Scientist: The surface this antibody Fv covers, on a thioredoxin family protein from Priestia megaterium, includes an acidic helix and a loop bearing arginine and methionine.

The target: MINITVFTQNNCRNCAPVKLYLNDITPTLENVEFKYVNLDEVLPEVKESYKAKHRLMAAPTILFFRNEHEMARTSGITAIDDFLDCLEYARNAK

The starting Fv, numbered sequentially along each chain: VH: EVQLVESGGGLVKPGGSLKLSCAASGFDVEDHDMSWVRQTPEKRLEWVAMIKVIADKIYYPDSVKGRFTISRDNAKNTLYLQMSSLRSEDTAMYYCARLSKINYFDYWGQGTLVTVSA VL: DIQMTQSPASQSASLGESVTITCLASQTIEEALAWYQQKPGKSPQLLIYAADKLEDGVPSRFSGSGSGTKFSFKISSLQAEDFVSYYCQQSYDYPWTFGGGTKLEIK

Computed backbone of the complex, before any changes:
């Protein structure tokens, strides 16, 4: 089981294309669980807590967890090209 | 203790080739994104190559693409930069650097000097 | 390519003063900016990542701020060892690029 958290924000040039890509491929994925967090839809202190805890610098940022351990991440528009590679790495890495 | 030690720099004529090495200790090169960064005589810093852990993806800026090749030998815990078709503008101090997961250079070597001159 | 314009190129200051260095990006880089210090004859060392986060072990007199295209780096209460060179670097998009550097000199 890989837990995938997708951080987005409002007025984010790359968020819509990445979300469309993820929506297209999600039905084909097994043993994954998605969580979407729009940083502008949480309280400001929660937003800052997420940014500090996960060292977020750009949107979207996609984090891949196995057993609550961050295995991989990708950000921005390159997330479309990197997503499946990150997922495979998260499944197979020690 | 993390250490990066570059070697292989020297004087080479334009059009020549040179292979740089970076011996790593205190961590395994296979577990970290690794990069080469150069500093020109004018003190400008330029990123020149990266190899990622994930899928061994490799990236270069256009200025060196097709002429430089980054690679690593995980058994020797060593990063390499093969340079060919060298030009005078490639004259620089070449640093081996380790990347954090959020793409900043958290450890650097001491550098090795490459001089390209007729 | 994202151009990073760093200013000033050189600045003089006295011990105990504060200085501010700026970097302007040619397009938004959100918070994907780092600041490095380079002592003469040494390789660069990371001070600040994600625009405003201090690397472990870096003195609190160093700080960063900014988002989007305009970023500031401040040193409060300058110490003798701070009179060296500083660089910003964006990691938002390839190729990753550095500012031109700022040399800080004791007055």

What holds them together?

Colleague: All structures and outcomes here are computed rather than measured, so real binding may differ. Heavy-chain CDR2 lies along the target helix from D81 to Y89, while heavy-chain CDR3 and the light chain meet the target loop from R55 to A59.

Scientist: What does heavy-chain K57Y + light-chain Y49H do?

Colleague: K57 forms salt bridges with target D82 and D85 and hydrogen-bonds to the D81 backbone; Y49 rests on target R55. The pair is predicted to impair binding. The Fv docks differently, with Y57 against target D24 and T28, and H49 making no lasting contact. Losing the positive charge probably releases the acidic helix.

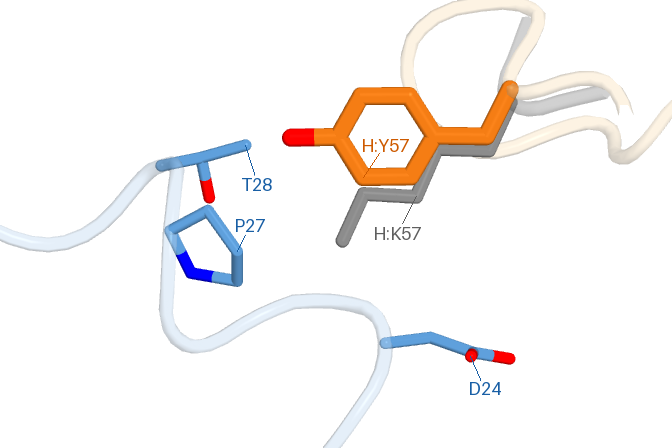
Heavy-chain K57Y, with the old binder overlaid on the new pose, shows the old side chain in gray, the new in orange, and target D24, P27 and T28 in blue. Dashes in these pictures mark polar contacts in a single prediction; some don't hold up in repeat predictions, and the text doesn't count them.

Scientist: And light-chain A50V + Y92R?

Colleague: A50 touches target M57, and Y92 target A58. This variant is predicted to be very damaging. No reliable pose emerges, so contacts cannot explain why.

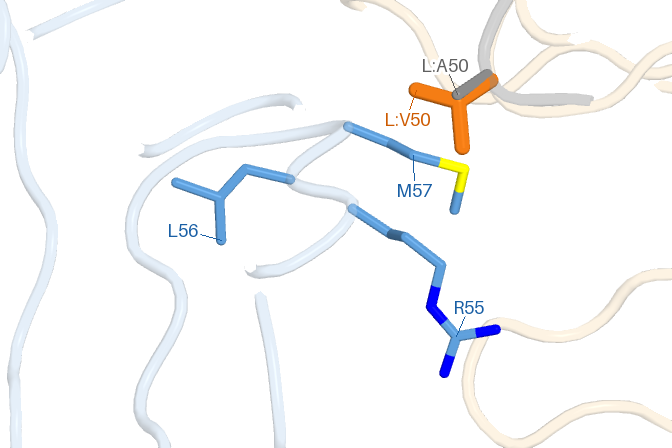
Light-chain A50V is overlaid on the parent's pose beside target R55, L56 and M57.

Scientist: What about heavy-chain A55D + light-chain Y92H?

Colleague: A55 sits against target D85, and Y92 against target A58. These substitutions are predicted to diminish binding. The pose is uncertain, though an aspartate facing an acidic helix could be repelled.

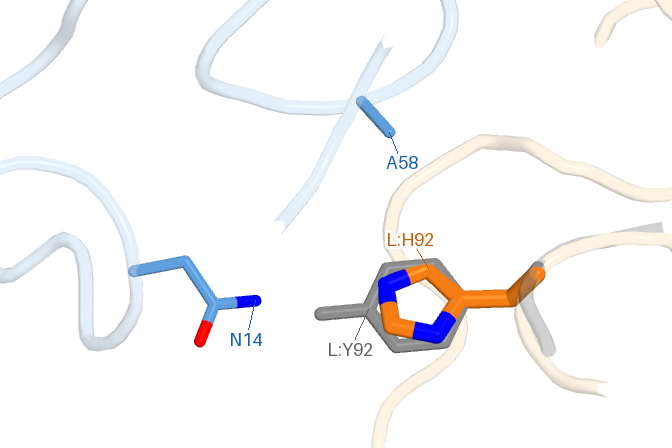
Light-chain Y92H is overlaid on the parent's pose near target N14 and A58.

Scientist: How does heavy-chain I102D + light-chain E55D fare?

Colleague: I102 lies against target R55, M57 and R73; E55 has no stable contact. The combination is predicted to improve binding and becomes the parent, the base for further substitutions. D102 keeps only target R55, now with a salt bridge, and light-chain D55 stays unengaged. Heavy-chain I54 gains target D82 and light-chain Y94 gains target T78, while light-chain A50 loses target M57. Charge pairing may help, but neither substitution is isolated.

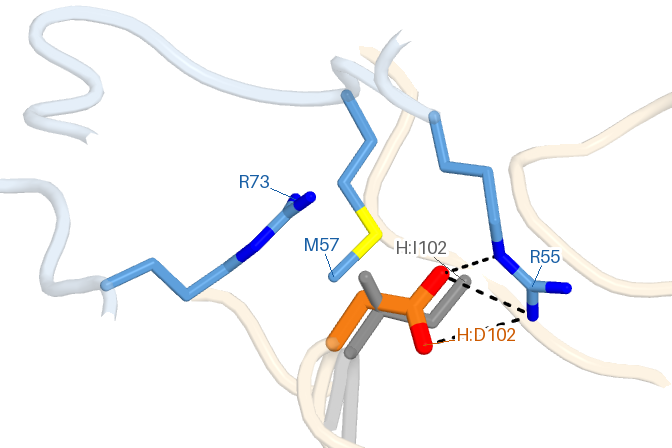
Heavy-chain I102D is shown with target R55, M57 and R73.

Scientist: What happens with heavy-chain D102I + light-chain A32V?

Colleague: D102 has that salt bridge, and A32 touches target M57. This is predicted to boost binding, giving a new parent. I102 regains its earlier partners, and light-chain V32 and A50 both meet target M57. Light-chain Y92 and D93 gain target I77, although heavy-chain I54 loses target D82 and light-chain E30 loses its hydrogen bond to target Q9. Valine plausibly encloses the nonpolar methionine better than alanine does.

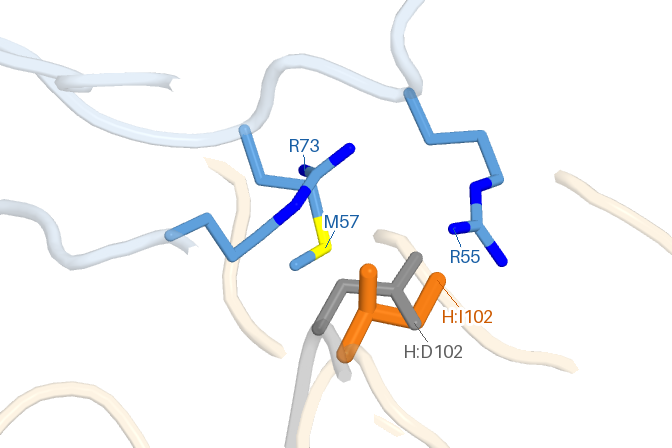
Heavy-chain D102I appears beside target R55, M57 and R73.

Scientist: And heavy-chain Y104S + light-chain E30R?

Colleague: Y104 has no persistent target contact; E30 touches target A58 and hydrogen-bonds to the A59 backbone. The pair is predicted to impair binding severely, leaving no dependable pose. Arginine probably cannot replace glutamate as a hydrogen-bond acceptor, and Y104 may support its own loop.

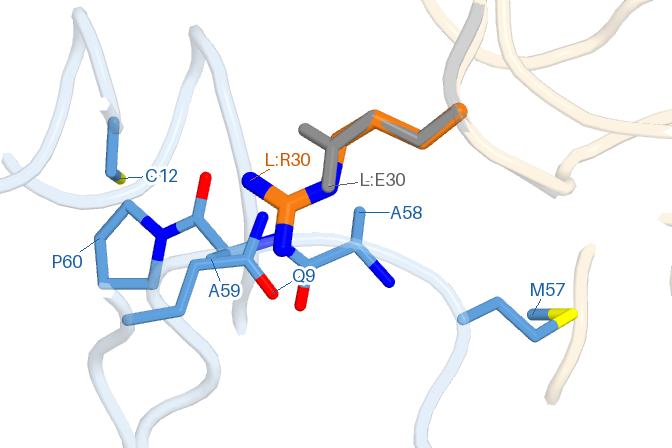
Light-chain E30R is overlaid on the parent's pose near target Q9, A58 and A59.

Scientist: What of light-chain V32Y + Y92W?

Colleague: V32 meets target M57; Y92 lies on target A58 and I77 and hydrogen-bonds to N14. The variant is predicted to diminish binding greatly. Its placement is unresolved, but the larger rings may not fit.

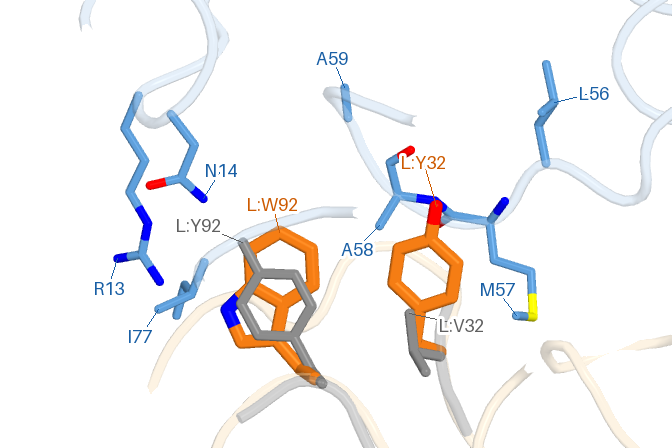
Light-chain V32Y + Y92W is overlaid on the parent's pose near target N14, M57, A58 and I77.

Scientist: And heavy-chain K101Y + I102W?

Colleague: K101 only grazes target R55 and R73, whereas I102 presses against both and M57. This is predicted to be highly damaging. With no trustworthy pose, crowding is only a guess.

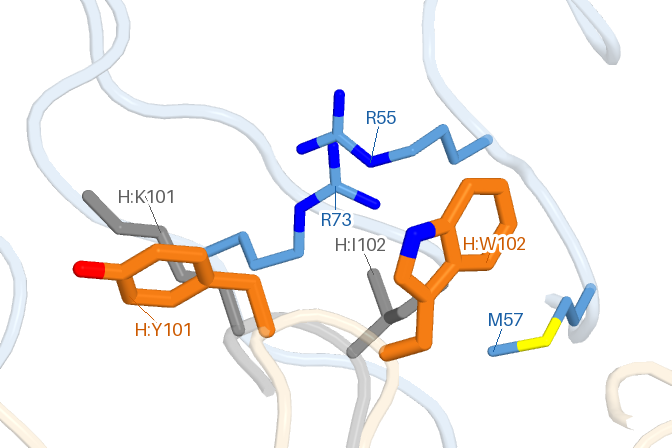
Heavy-chain K101Y + I102W is shown with target R55, M57 and R73.

Scientist: How about heavy-chain I102V + light-chain E30D?

Colleague: I102 contacts target R55, M57 and R73, and E30 holds target A58 and A59. Shortening both is predicted to impair binding sharply. Those contacts all persist, and light-chain V32 adds target A58, so the contacts do not explain the loss.

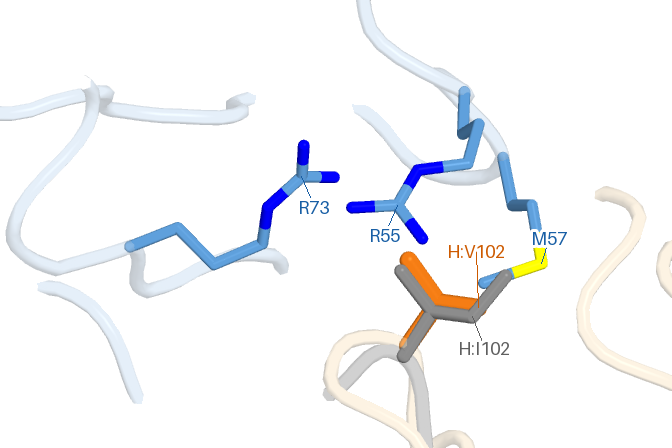
Heavy-chain I102V appears with target R55, M57 and R73.

Scientist: What does heavy-chain V53T + light-chain D93L do?

Colleague: V53 rests on target Y89, and D93 on target I77. The pair is predicted to diminish binding substantially. T53 merely brushes the ring, L93 has no stable partner, and light-chain Y92 loses target I77. Poorer packing at both sites is a likely cause.

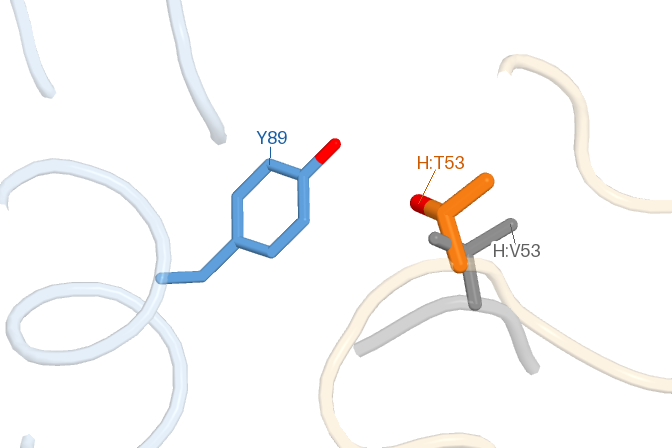
Heavy-chain V53T is shown beside target Y89.

Scientist: And light-chain V32N + Y94P?

Colleague: V32 touches target M57, and Y94 target T78. This variant is predicted to be very damaging. Both contacts survive, N32 hydrogen-bonds to the target M57 backbone, and heavy-chain K57 and Y59 gain helix contacts. However, heavy-chain I102 loses target R55 and R73, and light-chain E30 loses target A58. The additions apparently cannot offset that lost packing.

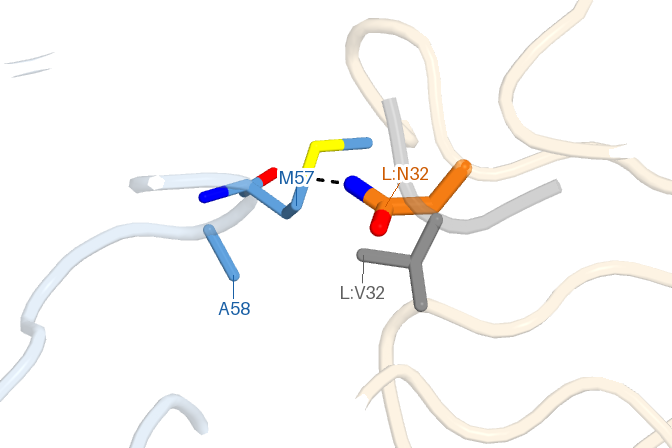
Light-chain V32N appears with target M57 and A58.

Scientist: What about heavy-chain Y59R + K101D?

Colleague: Y59 skims target D82, and K101 skims target R55 and R73. The combination is predicted to be advantageous and becomes the parent. R59 remains marginal, while D101 forms a salt bridge with target R55, despite the like charge of target E70 nearby. Heavy-chain I54 and K57 add packing against target D82 and D85, respectively. Better charge matching probably helps, though either substitution could contribute.

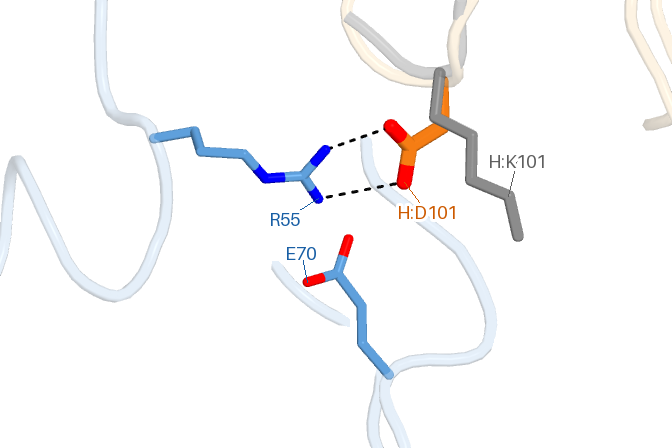
Heavy-chain K101D is shown with target R55 and E70.

Scientist: And heavy-chain V53P + I102V?

Colleague: V53 meets target Y89; I102 meets target R55, M57 and R73. Together they are predicted to impair binding strongly once substituted. P53 keeps its partner and heavy-chain R59 gains a salt bridge to target D82, but V102 loses target R55 and heavy-chain I54 loses target D82. Valine may fill isoleucine's space less well.

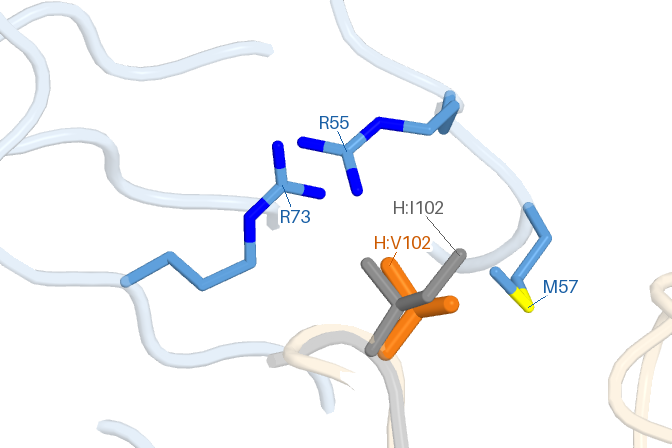
Heavy-chain I102V is drawn beside target R55, M57 and R73.

Scientist: How does heavy-chain D101E + light-chain Y94N fare?

Colleague: D101 pairs with target R55, and Y94 lies on target T78. This variant is predicted to diminish binding. E101 keeps the salt bridge and adds packing there, while N94 loses its contact, making the missing ring the likelier cause.

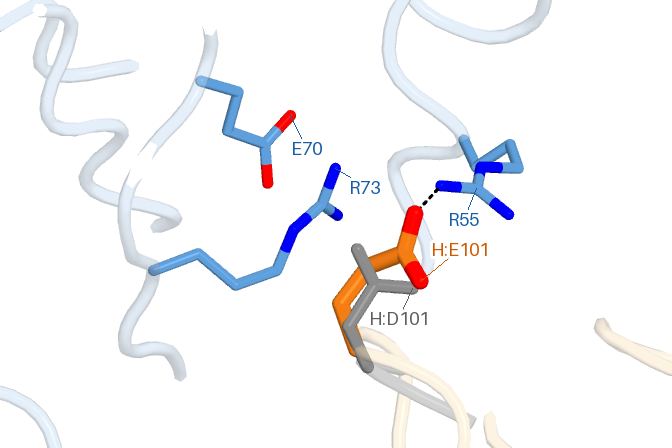
Heavy-chain D101E appears with target R55, E70 and R73.

Scientist: And heavy-chain A55V + I102T?

Colleague: A55 touches target D85; I102 touches target R55, M57 and R73. These substitutions are predicted to be severely damaging. V55 keeps its partner, but T102 loses target R55. Packing also disappears between heavy-chain I54 and target D82, heavy-chain K57 and target D85, and light-chain Y92 and target I77. Either substitution might disturb the overall fit.

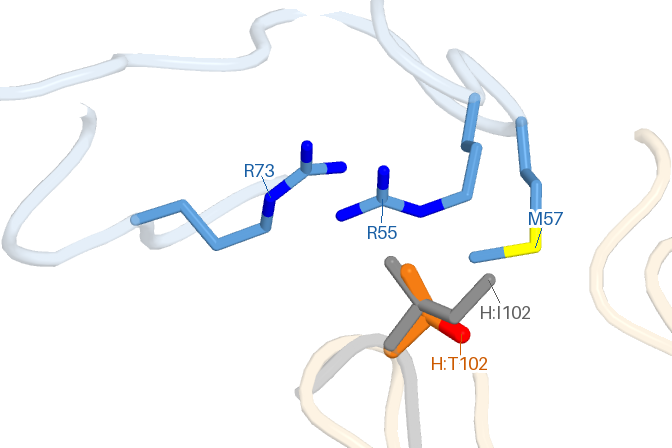
Heavy-chain I102T is shown with target R55, M57 and R73.

Scientist: Which design is best overall?

Colleague: The one carrying heavy-chain Y59R + K101D and light-chain A32V + E55D, a set that is predicted to improve binding greatly over the start.

Its sequence: VH: EVQLVESGGGLVKPGGSLKLSCAASGFDVEDHDMSWVRQTPEKRLEWVAMIKVIADKIRYPDSVKGRFTISRDNAKNTLYLQMSSLRSEDTAMYYCARLSDINYFDYWGQGTLVTVSA VL: DIQMTQSPASQSASLGESVTITCLASQTIEEVLAWYQQKPGKSPQLLIYAADKLDDGVPSRFSGSGSGTKFSFKISSLQAEDFVSYYCQQSYDYPWTFGGGTKLEIK

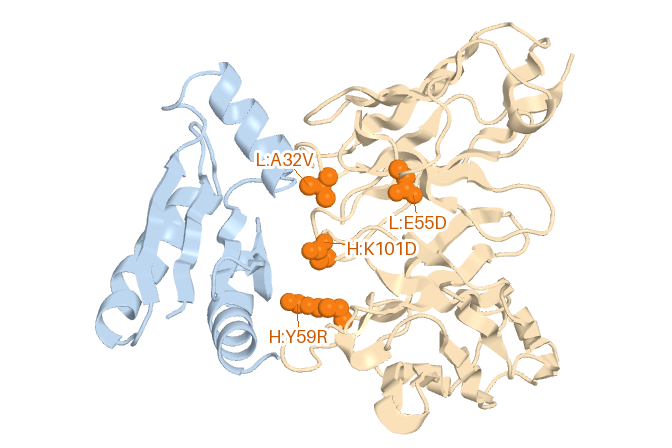
The whole final complex shows the target in pale blue, the binder in pale orange, and side chains that differ from the start as orange spheres.

Scientist: So what does this target want from a binder?

Colleague: Along the acidic helix, the predictions favor positive heavy-chain K57 against target D82 and D85, beside nonpolar heavy-chain V53, I54 and A55. At target R55 they favor a carboxylate in heavy-chain CDR3, and placing it at 101 leaves 102 free for isoleucine. Around target M57 they favor the aliphatic trio of heavy-chain I102 and light-chain V32 and A50. Light-chain E30 and E31 hydrogen-bond to the target loop's backbone, E31 also pairs with target K51, and aromatic light-chain Y92 and Y94 cover target A58, I77 and T78.

The predictions argue against removing the charge of heavy-chain K57, putting large rings around target M57, shrinking heavy-chain I102 to valine or threonine, or replacing light-chain E30, Y92 or Y94. Because the substitutions come in pairs, each single-position preference remains an inference.